Student: Let's start with the two sequences. The target is a bacterial histidine phosphatase family protein, possibly a single domain of it.
Target: MKLNKLVAWFGALSCLLALQLSADTVYLVRHAEKQGDSKDPPLSECGRARAQALADYFANIPLAAVYATPYQRTQQTAAAVAAAKQLSVTDYDPNQSGQLVAQLTAQGQPVLVVGHSNTVPQLVRLLSDIEMAALTEQDYNLLYRVELGPQPGVTLRRQTFECDKQASE
The binder is a 72-residue minibinder.
Starting binder: EEEEKAKRLLEFLKRNFDFQFRITKTNGGEEEEFTIRKKENSEENFNEEKKKSFLKEFLRFFFRRKFFSLFQ

The two are predicted to dock like this:
Amino acid sequence: MKLNKLVAWFGALSCLLALQLSADTVYLVRHAEKQGDSKDPPLSECGRARAQALADYFANIPLAAVYATPYQRTQQTAAAVAAAKQLSVTDYDPNQSGQLVAQLTAQGQPVLVVGHSNTVPQLVRLLSDIEMAALTEQDYNLLYRVELGPQPGVTLRRQTFECDKQASE
Amino acid sequence: EEEEKAKRLLEFLKRNFDFQFRITKTNGGEEEEFTIRKKENSEENFNEEKKKSFLKEFLRFFFRRKFFSLFQ
Repeated sequence: MKLNKLVAWFGALSCLLALQLSADTVYLVRHAEKQGDSKDPPLSECGRARAQALADYFANIPLAAVYATPYQRTQQTAAAVAAAKQLSVTDYDPNQSGQLVAQLTAQGQPVLVVGHSNTVPQLVRLLSDIEMAALTEQDYNLLYRVELGPQPGVTLRRQTFECDKQASE
Repeated sequence: EEEEKAKRLLEFLKRNFDFQFRITKTNGGEEEEFTIRKKENSEENFNEEKKKSFLKEFLRFFFRRKFFSLFQ
């Protein structure tokens, strides 16, 4: 038995440590509340307030990039966080989620991804191999955090912000 | 009843996943977090699809808040 085999084992361990430096944390959220039911609606007044609350949440959380699909509601949700971080919003194609996952896994930096009720759970599954329930149309307050690595973890948090349905007194 | 189903799903979860509930006090009130990871080794020979199906069902109850009210 030669010591060269032990060096090979240490090499494998080094690869695992390098993987821990890849996209360590991916945050994912559905776009905030939209205004009406047009083809590409912007955020409602409450949706804009939620986007700002998200920016406040990330104030002390490092982000290297912010991604959103090319729709007003996702872009506007992402824009508040991106502006607070002095980042621009990077577009991604919701029909090519595998490309985004490969990029996030390879580049290894904390990011925020803004998507849709059907694509956010799909991305979480692709990043973690943990199945998520589909979101309903009323689920605007969930924030996902995926910790990448040899044993990926998923954290679900309920945002404390709530739209004020009785704002007009 | 929903409570008995929730308890069976929780026992399944405990056998197959590492998970943690965390309640953190903030200036805006209490924040609830649920963290989950797959266990490194599972002896269940039944496939990963069954485990995934049970996890999805548990999380569906979790999203509807019924689970939290049962354990609070």
Where do they meet?

Tutor: Mostly along a target strand, L142 to R145 and V154 to R158, with a loop from D129 to T136 beside it. The binder covers this with its second strand, about residues 31 to 38, and its second helix, about 52 to 63. Charges are mixed: target R157 and R158 are basic, while D129, E131 and E147 are acidic. Every structure and every ranking we discuss is computed, and nothing has been measured.

Student: The first mutant carries E31T and F63Q. What do the old residues do?

Tutor: In the starting design, our first template, binder E31 on strand 2 forms a salt bridge with target R157 and packs against T160. Binder F63 on helix 2 packs on A133, L142 and L156, and its backbone hydrogen-bonds to R158. The double mutant is predicted to be advantageous and becomes the template. T31 still packs on R157 and T160, and its side chain now hydrogen-bonds to the backbone of R158. Q63 keeps L142 and bonds through its side chain to the backbone of A134. Perhaps polar groups suit these mixed surroundings, but the pair can't be split into separate credits.

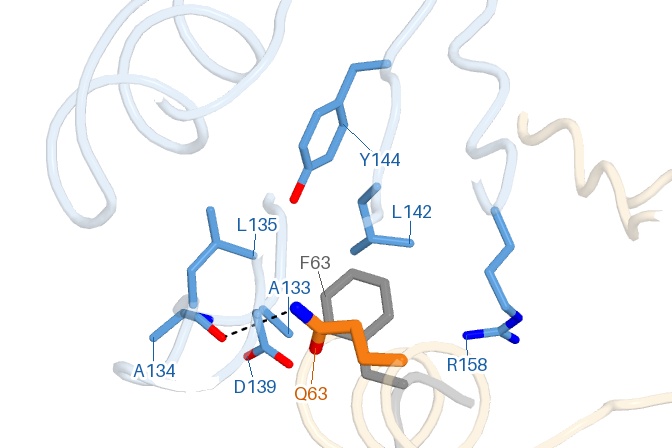
Binder F63Q near target A133, A134, L135, D139, L142, Y144 and R158, with the old side chain gray, the new one orange and the target blue. In every panel, a dashed line is a polar contact in that particular model; the text follows the consensus of the predictions, so the two can differ.

Student: Now Q63K. Does a positive charge work there?

Tutor: In the template, Q63 packs on L142, its side chain bonds to the backbone of A134, and its own backbone bonds to R158. The mutant ranks worse in the predictions, so the template stays. K63 does gain a salt bridge with target D139, but its backbone bond to R158 goes, as does the backbone pairing between binder E32 and R158. The new charge pair probably doesn't repay those losses.

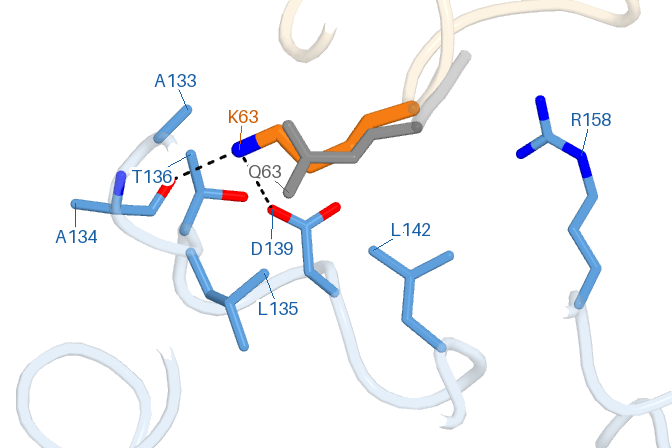
Binder Q63K near target A133, A134, L135, T136, D139, L142 and R158.

Student: And E30R with E32Y, both on strand 2?

Tutor: E30 only grazes T160. E32 does more: it holds target R158 through both a salt bridge and backbone pairing. Together the substitutions are predicted to be damaging, and the template is kept. R30 finds no lasting partner, and Y32 makes only slight contact with L156, R157 and R158. Binder T31 and E33 also lose bonds to R158 and R157, while binder R65 shifts close to R158, a like charge, and pairs with target E162. Losing acids beside two arginines is a likely cause, though the two edits aren't separated.

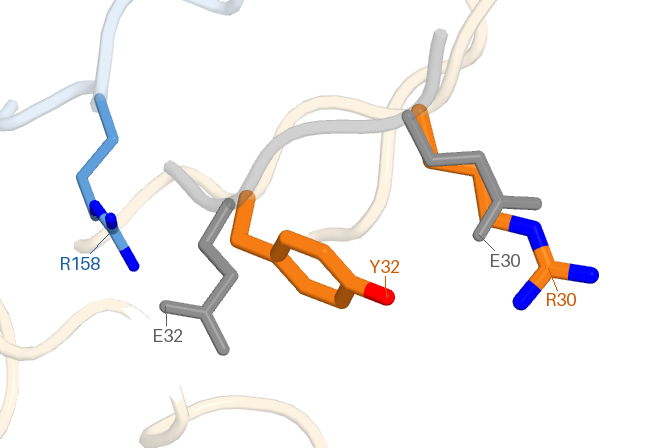
Binder E32Y and E30R, with target R158.

Student: What about R65D? An acid facing R158 sounds reasonable.

Tutor: R65 sits in the loop after helix 2 and reaches R158 only through a backbone hydrogen bond. R65D ranks worse by prediction, and the template is unchanged. D65 does form the salt bridge you'd expect with R158. However, the backbone bond at 65 disappears, and so does the backbone pairing of E32 with R158. As with Q63K, one added charge pair seems not to offset lost backbone bonds.

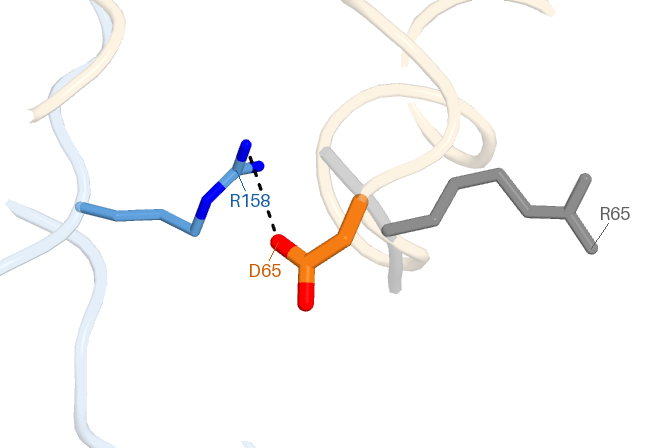
Binder R65D beside target R158.

Student: Next, F34Q plus F62Y.

Tutor: F34, mid-strand, pairs backbone to backbone with target L156. F62, on helix 2, packs on L142 and L156 and has a backbone bond to R158. This mutant ranks far worse in the predictions, so we keep the template. The model settles on no clear placement for the binder, which leaves no new contacts to read. Both changes add polarity near apolar L156, which may be the trouble, but the blame can't be divided.

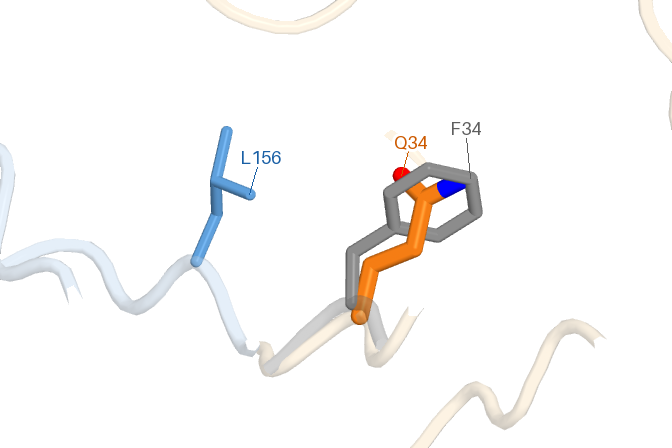
Binder F34Q, drawn with target L156.

Student: E40L, then, in the loop after strand 2?

Tutor: E40 hydrogen-bonds to target Q151 and packs against it. The substitution is predicted to be tolerated: it ranks about level with the template, which is not replaced. L40 gives up the hydrogen bond and keeps the packing. That bond probably contributes little to the predicted binding.

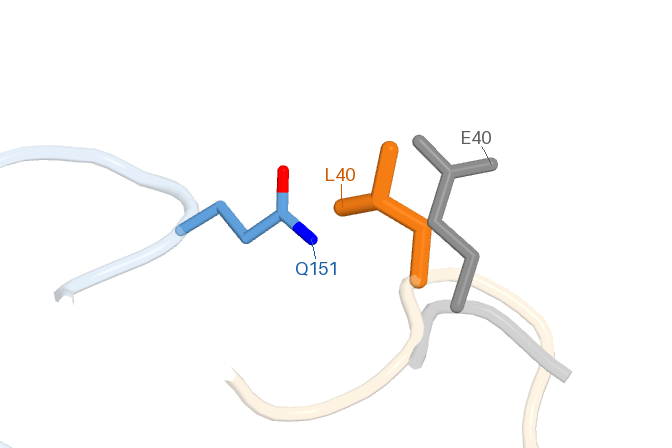
Binder E40L against target Q151.

Student: Back to position 34, with F34E alone.

Tutor: The template still has F34 there, with its backbone pairing to L156. F34E is predicted to be severely damaging, and the template stands. Again the binder has no clear modelled placement, so there are no contacts to compare. This time a single substitution is enough to do it. A charged side chain in place of an apolar one is the plausible reason.

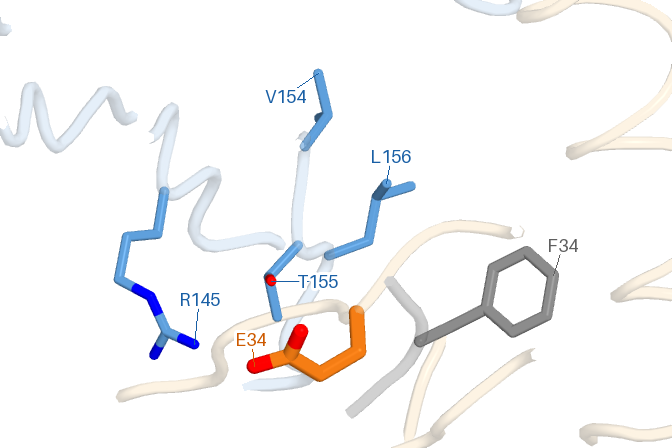
Binder F34E, laid onto the earlier design's pose, near target R145, V154, T155 and L156.

Student: How does E33Y with L55R fare?

Tutor: E33 on strand 2 packs on T155 and R157 and forms a salt bridge with R157. L55 on helix 2 lightly touches I130 and E131. The pair ranks far worse than the template in the predictions and is dropped. No dependable pose comes out. E33Y removes a charge that pairs with R157, and L55R puts a charge where an apolar side chain was. Either could matter, and this mutant can't say which.

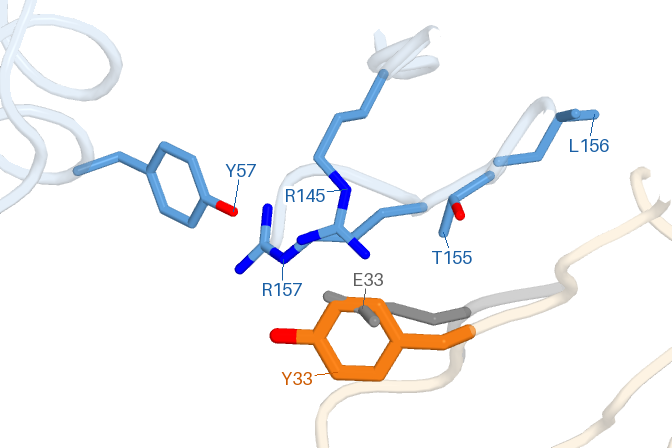
Binder E33Y near target Y57, R145, T155, L156 and R157.

Student: Now F34L. It's still apolar, but no longer aromatic.

Tutor: The contact to watch is the same backbone pairing with L156. F34L is predicted to be highly advantageous, a large gain, and it becomes the new template. L34 keeps that pairing, and binder K56 now also packs on target M132. Those contacts hardly explain so large a gain. A smaller, non-aromatic side chain may simply fit better here.

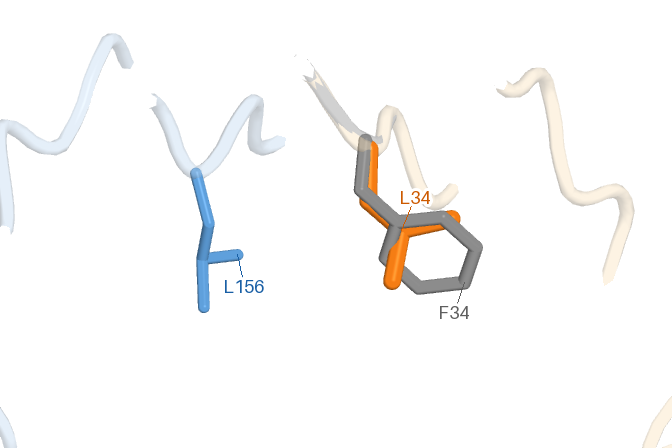
Binder F34L beside target L156.

Student: With L34 in place, what does I36L do?

Tutor: I36, two residues along the strand, packs on target I130 and pairs backbone to backbone with V154. I36L ranks far worse in the predictions, so the template with L34 remains. Oddly, L36 shows the same contacts as I36, so they don't explain the drop. The two side chains match in size and polarity, which leaves shape as the likely difference.

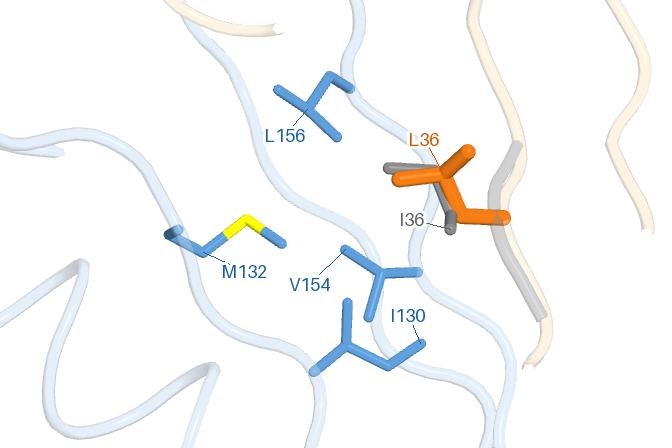
Binder I36L near target I130, M132, V154 and L156.

Student: N27D and E40N, two loop changes?

Tutor: N27 brushes D56, and E40 packs on Q151. The mutant ranks about even with the template by prediction, and the template is kept. Neither D27 nor N40 holds a steady target contact, and binder T26 loses its hydrogen bond to R157. These loop contacts are probably minor ones.

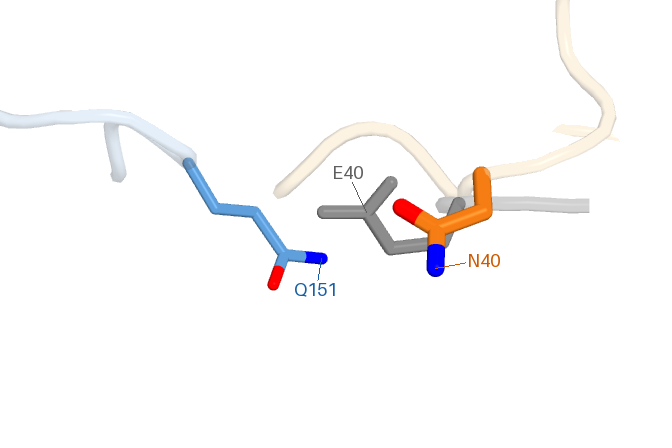
Binder E40N near target Q151.

Student: Then N27G together with I36L.

Tutor: The old residues are as before: N27 just reaches D56, while I36 packs on I130 and pairs with V154. The double mutant is predicted to be strongly damaging, and the template holds. G27 touches nothing steadily. L36 keeps the backbone pairing but this time loses I130, and K56 loses M132, although binder F17 now packs on I130. I36L alone already ranks far worse, so it may account for the result, and the effect of N27G stays unknown.

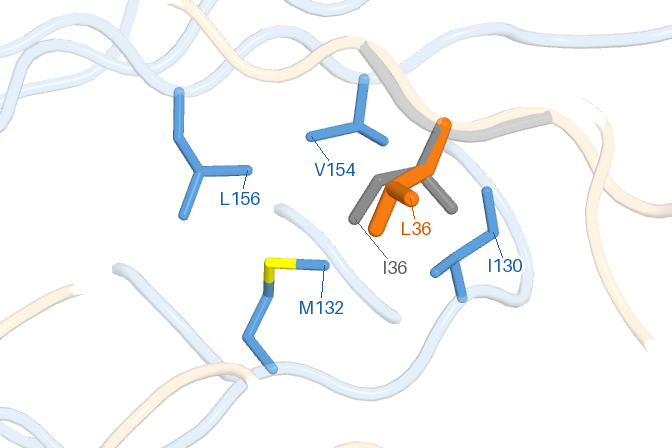
Binder I36L, in the mutant with N27G, near target I130, M132, V154 and L156.

Student: E40K and L55Q?

Tutor: E40 packs on Q151, and L55 packs on E131. This mutant ranks far worse by prediction, leaving the template as it was. K40 only skims Q151. Q55 still packs on E131 and adds a side-chain hydrogen bond to that residue's backbone, while T26 loses Y57 and K56 loses M132. A polar group replacing leucine is one candidate cause, but K40 isn't ruled out.

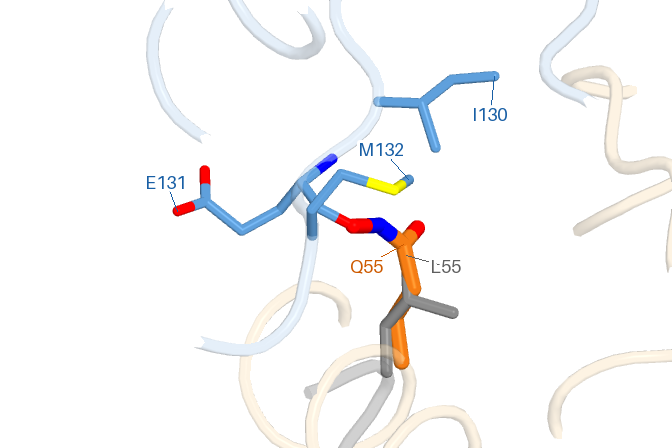
Binder L55Q, in the mutant with E40K, near target I130, E131 and M132.

Student: What about T26E with K39R?

Tutor: T26, in a loop, packs on Y57 and hydrogen-bonds to R157. K39 has no steady target contact. The pair is predicted to be neutral, and the template doesn't change. E26 keeps Y57 and turns the hydrogen bond into a salt bridge with R157, while R39 is as idle as K39. T31 stops packing on R158, which may cancel what the new charge pair offers.

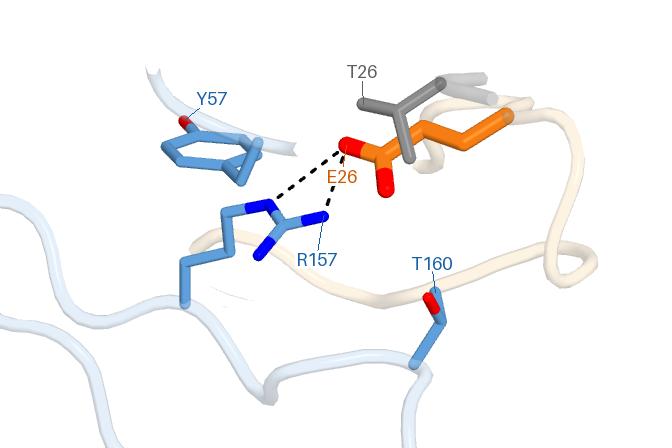
Binder T26E near target Y57, R157 and T160.

Student: L59V just shortens a side chain on helix 2. Does that matter?

Tutor: L59 packs on target M132. The predictions rank L59V worse, and the template stays. V59 packs on A133 instead, K56 also loses M132, and K38 loses its packing on D129 and its side-chain bond to that residue's backbone. The smaller valine probably fills the space by M132 less well.

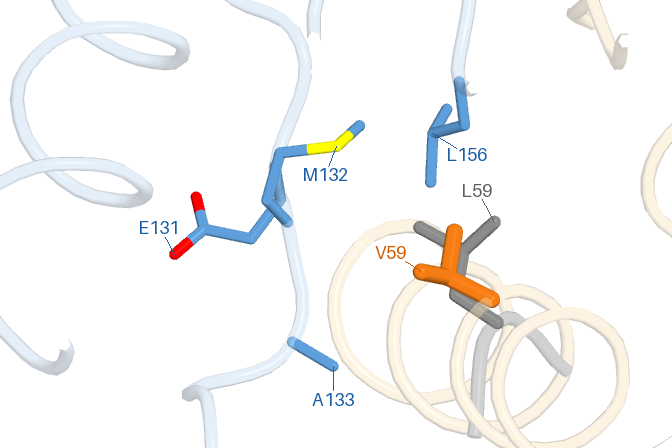
Binder L59V near target E131, M132, A133 and L156.

Student: And L55Q by itself?

Tutor: L55 packs on E131 in the template. Alone, L55Q is predicted to be severely damaging, so the template is retained. Q55 keeps that packing and gains the hydrogen bond to the backbone of E131, F17 picks up I130, and K56 loses M132. The contacts don't account for such a large drop. The likeliest reading is that this spot favors an apolar side chain. It also means L55Q could explain the earlier result with E40K.

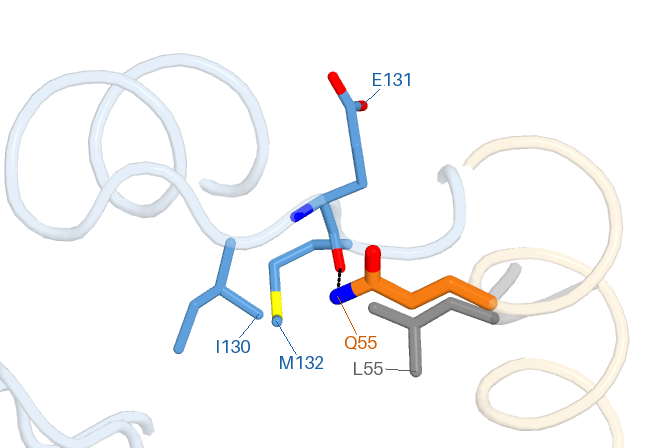
Binder L55Q alone, near target I130, E131 and M132.

Student: So which design comes out on top?

Tutor: The template carrying E31T, F63Q and F34L, which is predicted to rank far better than the start.
Final binder: EEEEKAKRLLEFLKRNFDFQFRITKTNGGETEELTIRKKENSEENFNEEKKKSFLKEFLRFFQRRKFFSLFQ

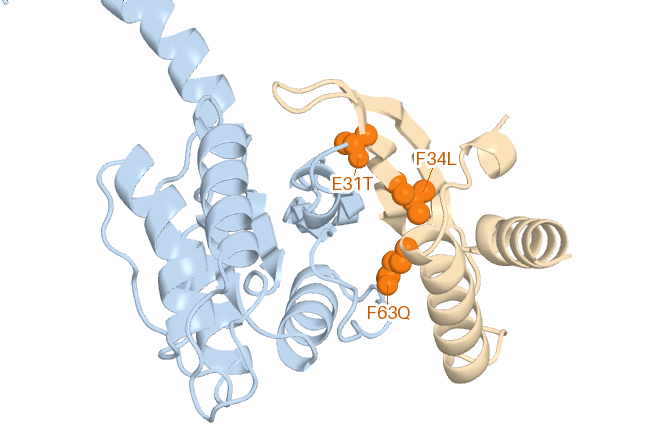
The whole final complex, target pale blue and binder pale orange, with the side chains that differ from the start as orange spheres.

Student: What does this target want from a binder, then?

Tutor: The predictions favor an apolar side chain at binder position 34, beside L156: leucine over phenylalanine, with glutamate strongly disfavored. At 36 they favor isoleucine, and even leucine costs a lot. On the helix, leucine suits 55 and 59, facing E131 and M132; avoid glutamine at 55 and the smaller valine at 59.

Around R157 and R158, acids at 32 and 33 look worth keeping, though both were changed only alongside other residues. T31 and Q63 arrived together, so their shares are unknown, but lysine at 63 is disfavored. Keep arginine at 65 too, because new salt bridges at 63 and 65 came with lost backbone bonds to R158. Binder R37, K38 and K52 sit near acidic E147, D129 and E131, which makes chemical sense, but none of them was varied.

Positions 26 and 40 look forgiving, since glutamate at 26 and leucine at 40 are both tolerated. Lysine at 40 and glycine at 27 remain unresolved, as each was tried only with a change that is damaging by itself.